Reading a nanobody interface, mutation by mutation

The surface our binder covers is mostly helical, with a few loop residues alongside, and it mixes nonpolar side chains with acidic and basic ones. It belongs to a polymerase nucleotidyl transferase domain-containing protein from Actinomycetes. The binder is a nanobody of 120 residues, whose framework carries the loops CDR1, CDR2 and CDR3. Every complex we examine is a computed model, and every outcome is a prediction rather than a measurement.

Here is the target: MERDTRTPSDEMLERVLRAADYRPSLPLADFASQISALAAKRGIERVRVFGSIVRGEDHFDSDIDLLVSPRPHVDLLDLALFAEEVRVMTGFPVDVVADTSDAPRVIDAAREAVGL

Here is the starting nanobody, our first running best: QVQLVESGGGLVQAGGSLRLSCAASGFTSSLDFMAWYRQAPGKQRELVAAIFLTGFLVYADFVKGRFTISRGNAKNTVYLQMNSLSVEDTAVYYCATRDRDMTASDPPYWGQGTQVTVSS

This is the structural model for those sequences.
């Protein structure tokens, strides 16, 4: 007889977190100083938040959107390392955007972005 | 004492496959990632793929599903399986890593590189 083999504790934890409206703005606030220290370690001078968190619209399924100011020698891997470190710390997916581009998305992010 | 040793490069016909290996030794702490970069003559070194301690994977856009990075059974060994190779993949391929204590001002550890040459 086949039974459901998924781990109930993982599924239960997700249901509890969703019901409690656990969302990226919460761990982001709790870990703000640690995230700033990680950024400095990766050559990032400034970390700003944009997107749903800034608009007060974040929820359990939301990402953390960060606009960063990298020093000249910071490459894509350094940004990916930073994003992964924040994801591990906070438990939410992280999108890191460098402010060194003139892309419309970057310009729009910069207009609403708020310091960590 | 920290060493990265790449192997598996060589000459291959377009459409063919190669598997690159990187073995890391001399590390005393957990590695944040292990990665493959490449550098073609006259071009800047570019990321190909990375695998993080957590299992998170990064691929450059030009990979387009043709390459797969993976860990070996040994903790500090990674592979790059390269399929559907084209002449544009000709480059020296470098393994790279960084331990948890390194900062952006510290260069990553680099291997010596292994040449991949794709003939038409």
């Amino acid at each position: 007889m086949e039974r459901d083999t998924r781990t109930p504790s993982d599924e239960m934890l997700e249901r509890v977190l969703r019901a409690a409206d656990y969302r990226p703005s919460l761990p982001l606030a709790d870990f703000a100083s640690q995230i700033s220290a990680l950024a400095a370690k990766r050559g990032i001078e400034r970390v700003r938040v944009f997107g749903s968190i800034v608009r007060g619209e974040d929820h359990f399924d939301s990402d953390i959107d960060l606009l960063v100011s990298p020093r000249p020698h910071v490459d894509l891997l350094d940004l990916a390392l930073f994003a992964e470190e924040v994801r591990v710390m906070t438990g939410f997916p992280v999108d890191v955007v460098a402010d060194t581009s003139d892309a419309p998305r970057v310009i729009d992010a910069a207009r609403e972005a708020v310091g960590l | 004492q920290v060493q990265l040793v790449e192997s598996g490069g060589g000459l291959v016909q377009a459409g063919g496959s190669l598997r690159l290996s990187c073995a890391a030794s001399g590390f005393t702490s957990s590695l944040d990632f292990m990665a493959w970069y490449r550098q073609a003559p006259g071009k800047q070194r570019e990321l190909v793929a990375a695998i993080f301690l957590t299992g998170f994977l990064v691929y450059a856009d030009f990979v387009k599903g043709r390459f797969t990075i993976s860990r070996g059974n040994a903790k500090n060994t990674v592979y790059l399986q390269m399929n559907s190779l084209s002449v544009e993949d000709t480059a020296v391929y470098y393994c790279a890593t960084r331990d948890r204590d390194m900062t952006a001002s510290d260069p990553p550890y680099w291997g010596q590189g292994t040449q991949v040459t794709v003939s038409s």

Does the design with M102->L and T103->S, both in CDR3, bind the target more tightly than the running best does? No, it is predicted to bind less tightly. Leucine replaces a flexible nonpolar chain with a branched one, and serine drops threonine's methyl group. Neither nanobody can be placed reliably on the target, so contacts cannot tell us why.

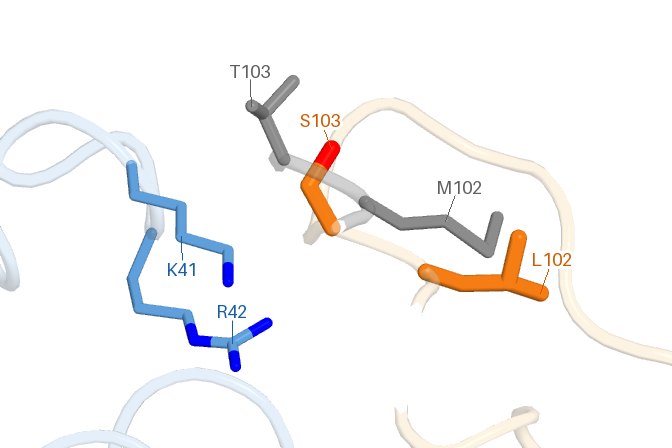
M102->L and T103->S are shown with old side chains in gray, new ones in orange, and the target's K41 and R42 in blue. Throughout, dashed lines are the polar contacts of just the one model drawn; the text goes by what most predictions agree on, which may be fewer bonds.

What verdict would you give T54->P in CDR2 together with R98->W in CDR3? Unfavourable; predicted binding goes down. A hydroxyl gives way to a rigid ring and a positive charge to a bulky aromatic, but the binding geometry remains too uncertain to explain the loss.

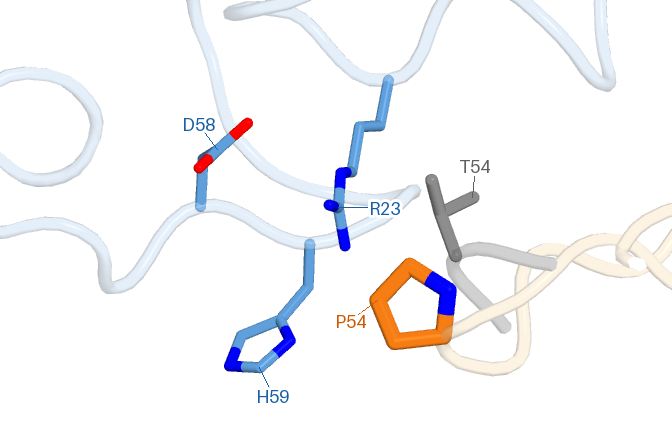
T54->P is shown with the target's R23, D58 and H59, the old binder laid onto the new pose.

Briefly: A50->F and binding? The mutation impairs it, by prediction. A phenyl ring needs far more room than alanine at this CDR2 position, although without a trustworthy complex, crowding is only a guess.

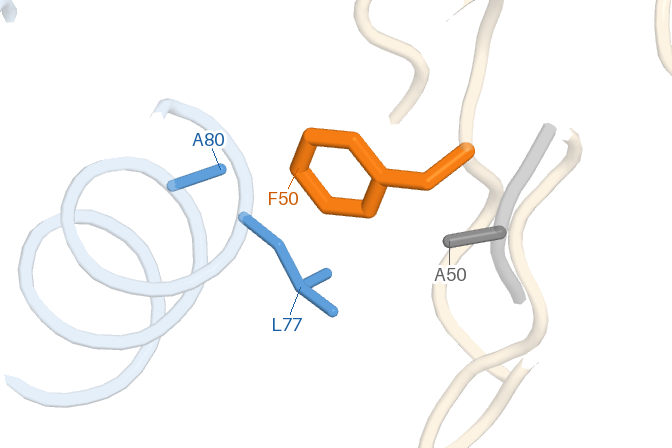
A50->F appears beside the target's L77 and A80.

Could you tell me whether R98->Q with M102->P improves affinity? No, computed affinity drops. CDR3 loses a charge and gains a backbone constraint, and where it meets the target is still unresolved.

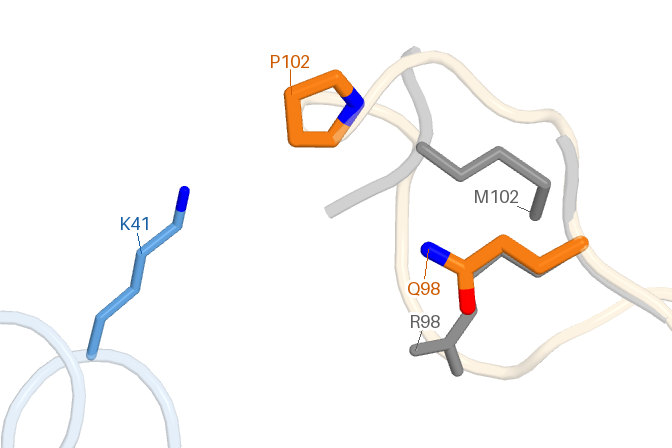
R98->Q and M102->P appear with the target's K41, the old binder superimposed on the new pose.

Do R98->F and R100->P make a tighter binder than the running best? No, the prediction is a weaker one. Both CDR3 arginines become uncharged rings, but we have no dependable contacts and cannot divide the blame.

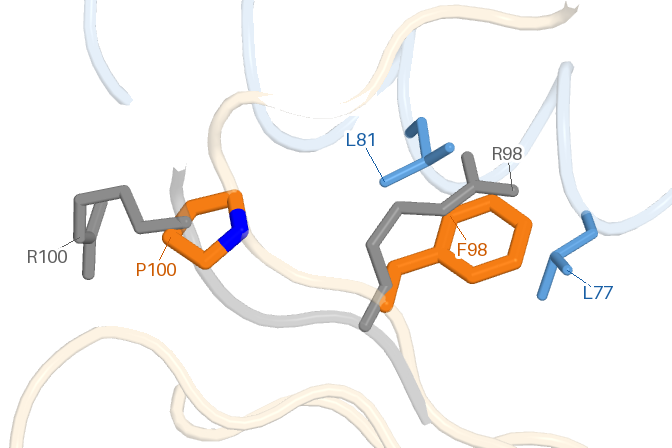
R98->F and R100->P appear with the target's L77 and L81, the old binder overlaid on the new pose.

How would you judge V58->L in CDR2 with T103->P in CDR3? Unfavourably; modelled binding falls. One mutation lengthens a nonpolar side chain and the other restricts the backbone. The placement stays doubtful, so the cause stays open.

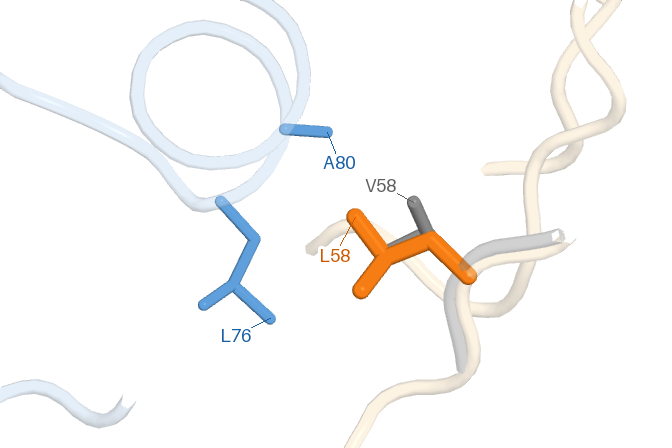
V58->L is drawn with the target's L76 and A80, the old binder laid onto the new pose.

In short, what do R98->Q and A104->V do to binding? They are predicted to impair it. CDR3 gives up a charge and takes on a little bulk, again with no settled interface to interpret. The starting nanobody remains the running best.

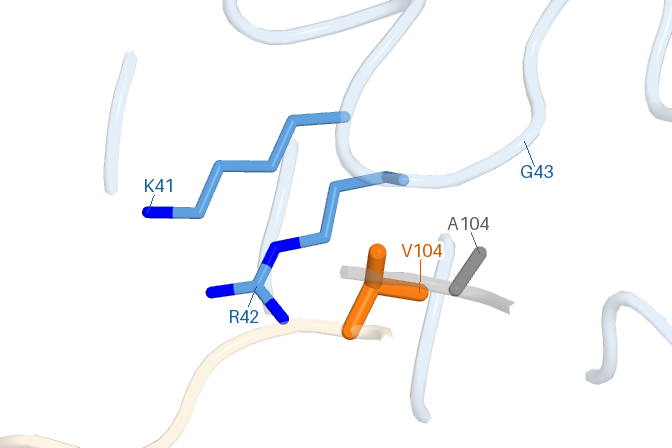
A104->V is shown with the target's K41, R42 and G43.

Would you tell me whether L53->F in CDR2 improves affinity? Yes, predicted affinity improves. With leucine the nanobody has no clear placement; with phenylalanine it does, and the ring rests against the target's L81 and E85. A broad, flat side chain plausibly covers that leucine and the carbon stem of the glutamate better. We carry F53 forward in the new running best.

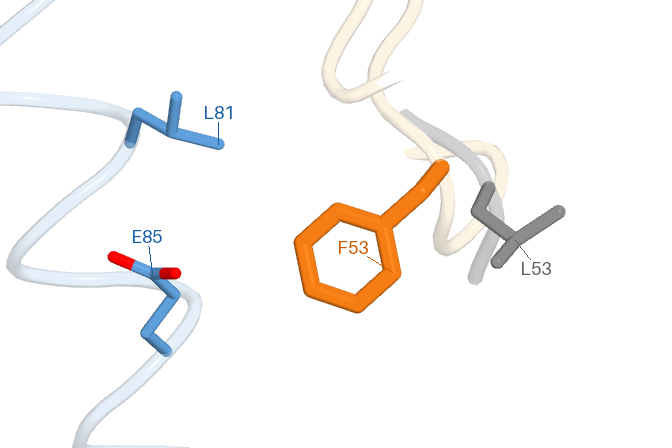
L53->F is drawn beside the target's L81 and E85.

Does the design with R100->P in CDR3 bind more tightly than this running best? No, less tightly, according to the model. The binder's R100 forms a salt bridge with the target's E85, while lying near the target's positive K41 and R42. Proline keeps a backbone hydrogen bond to K41 but loses the bridge. Elsewhere, the binder's F33 gains contact with the target's L81, while its D32 and A50 lose their packing against the target's L81 and L77, respectively. The lost bridge may matter, as may a stiffer loop shifting the fit.

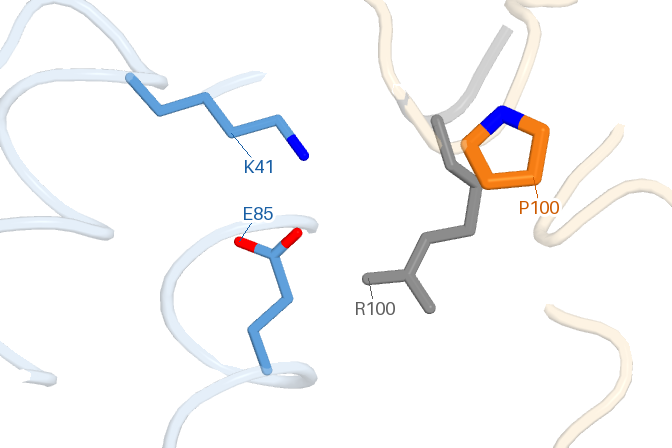
R100->P appears with the target's K41 and E85.

What is your verdict on F56->V in CDR2 with S105->D in CDR3? Favourable; predicted binding goes up. Valine lies against the target's E84 as phenylalanine does, so that contact needs no ring. Serine has no lasting partner, whereas aspartate forms a salt bridge with R71 in a target loop. The new charge pair is a tempting explanation, but the mutations arrive together, and both join the running best.

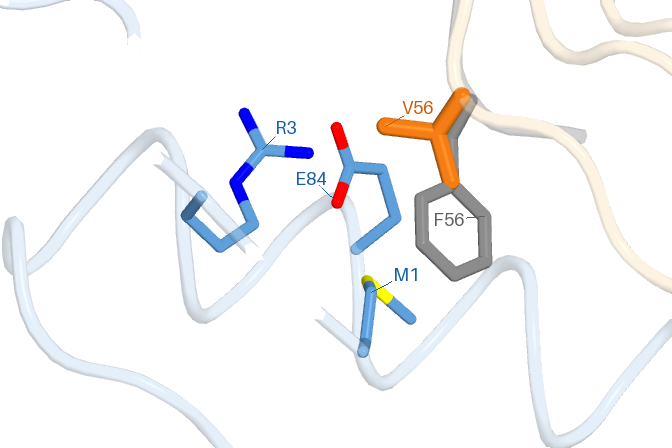
F56->V is shown with the target's M1, R3 and E84.

Briefly: T54->H and binding? The model says it impairs it. At this CDR2 position, threonine and histidine each touch the target's E84 and hydrogen-bond to it, so the contacts do not explain the difference. We keep threonine.

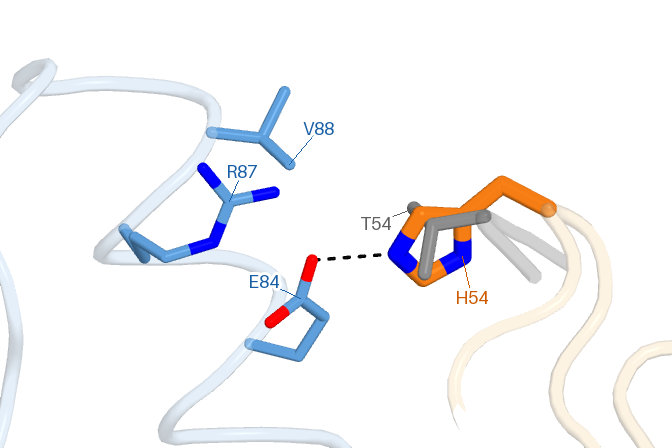
T54->H appears with the target's E84, R87 and V88.

May I ask whether R98->I in CDR3 improves affinity? No, predicted affinity drops sharply. Arginine forms a salt bridge with the target's D78, despite the target's positive R42 nearby. With isoleucine, the nanobody no longer has a reliable placement at all. We can infer that the bridge helps anchor it, which is consistent with every earlier design that replaces R98 faring worse. Arginine stays.

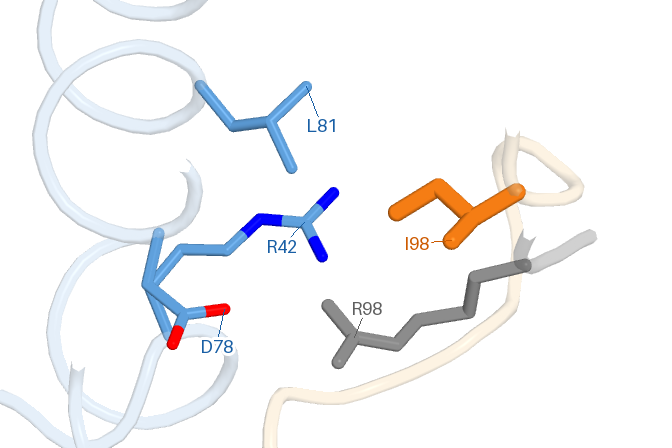
R98->I is drawn with the target's R42, D78 and L81.

Does the design with R100->K and D105->R in CDR3 hold the target more tightly than the running best? No, it is expected to hold less tightly. Lysine preserves the backbone hydrogen bond to the target's K41. At binder position 105, however, the salt bridge to the target's R71 becomes a meeting of positive charges. That reversal is the likelier culprit, though it is not tested alone. Neither mutation is kept.

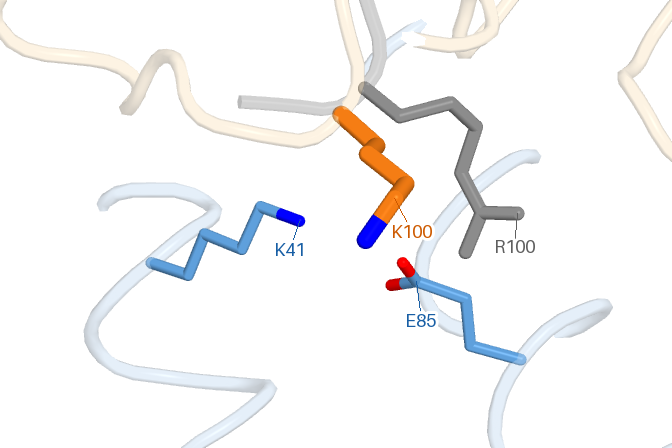
R100->K is shown beside the target's K41 and E85.

What verdict would you give A104->L in CDR3? Unfavourable; computed binding goes down. Both residues touch the target's R42 and make a hydrogen bond, backbone to backbone, with its K41. Leucine also reaches the target's G43, and the binder's R100 no longer sits close to the charge of K41, but alanine's backbone hydrogen bond to the target's H73 is lost. Perhaps the added bulk displaces a closely fitted loop. We keep alanine.

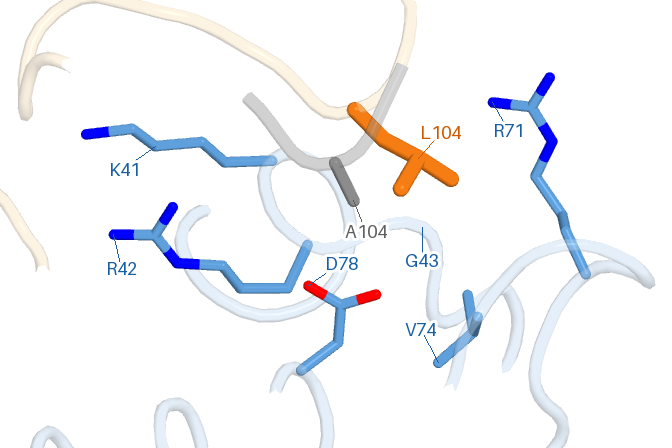
A104->L appears among the target's K41, R42, G43, R71, V74 and D78.

F52->L in CDR2, R100->S in CDR3, and binding? They improve predicted binding greatly. Phenylalanine touches the target's L77, A80, L81 and E84, and leucine retains only A80 and E84. Yet its neighbours gain: the binder's F53 now reaches the target's E84, and its V58 settles against the target's L76 and A80. Serine keeps the backbone hydrogen bond to the target's K41 without putting a positive charge beside it, and the binder's R98 is no longer close to the charge of the target's R42. Better seating of CDR2 and reduced repulsion may both contribute; we cannot separate them. Both mutations enter the running best.

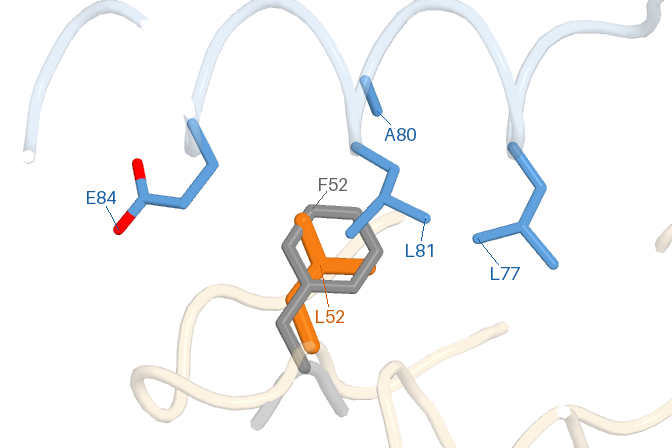
F52->L is drawn with the target's L77, A80, L81 and E84.

Can you tell me whether F33->R in CDR1 with T103->D in CDR3 improves affinity? No, modelled affinity falls steeply. Arginine retains phenylalanine's contact with the target's L77 and adds a salt bridge to its D78, but also approaches its positive R42. Aspartate only grazes the target's K41, where threonine sits against it. The binder's Y37 and F53 lose their packing against the target's L77 and E84, respectively. Those costs apparently outweigh the new bridge, even though the binder's V58 gains the target's L77 and its D32 escapes the target's like-charged E85. Either mutation could be responsible, and we keep neither.

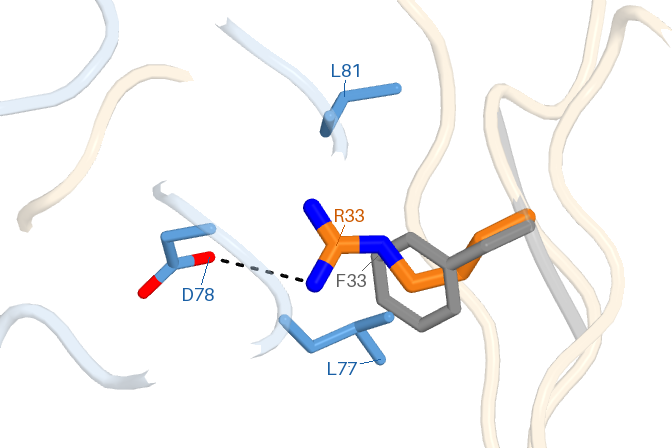
F33->R appears with the target's L77, D78 and L81.

Do V56->K and V58->L, both in CDR2, give tighter binding than the running best? No, predicted binding is about as tight. Lysine lies against the target's E84 as valine does, with no salt bridge despite the opposite charges. Leucine keeps contact with the target's A80 and trades L76 for L77, seemingly an even exchange. The running best stands.

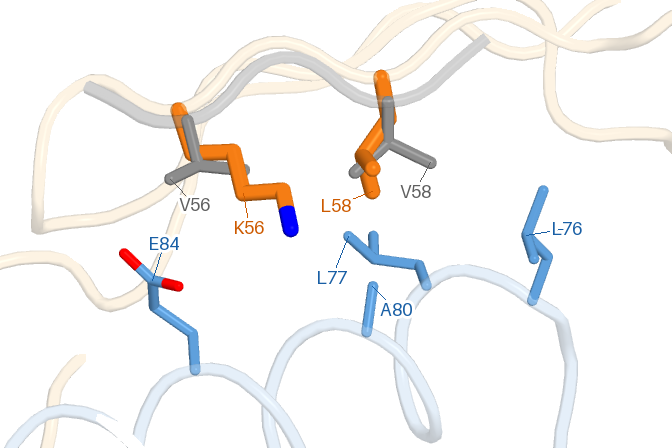
V56->K and V58->L are shown with the target's L76, L77, A80 and E84.

The best design overall carries F52->L, L53->F, F56->V, R100->S and S105->D. Its interface is modelled with confidence, and it is predicted to bind far better than the start.

Here is its sequence: QVQLVESGGGLVQAGGSLRLSCAASGFTSSLDFMAWYRQAPGKQRELVAAILFTGVLVYADFVKGRFTISRGNAKNTVYLQMNSLSVEDTAVYYCATRDSDMTADDPPYWGQGTQVTVSS

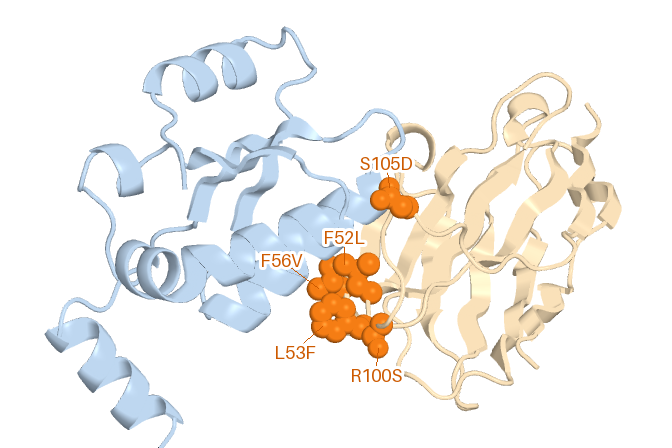
The whole final complex shows the target in pale blue and the binder in pale orange, with side chains that differ from the start as orange spheres.

So what does this target want from a binder? The predictions favour nonpolar cover for its helical L76, L77, A80 and L81, supplied by the binder's F33, A50, L52, F53 and V58, with Y37 and L47 from the framework. They favour an aromatic ring at binder position 53, a small residue at 50, and threonine over histidine at 54 for the hydrogen bond to the target's E84. Binder positions 56 and 58 appear more forgiving.

Around that patch, the favoured design matches charges: the binder's R98, D105 and D32 pair with the target's D78, R71 and R42, respectively, although D32 is never varied. Beside the target's K41, it uses small, neutral residues, S100 and A104, that make backbone hydrogen bonds. The predictions argue against replacing the binder's R98, placing proline at 100 or adding bulk at 104 and, less certainly because those mutations come in pairs, against positive charge at 33 or 105 and negative charge at 103.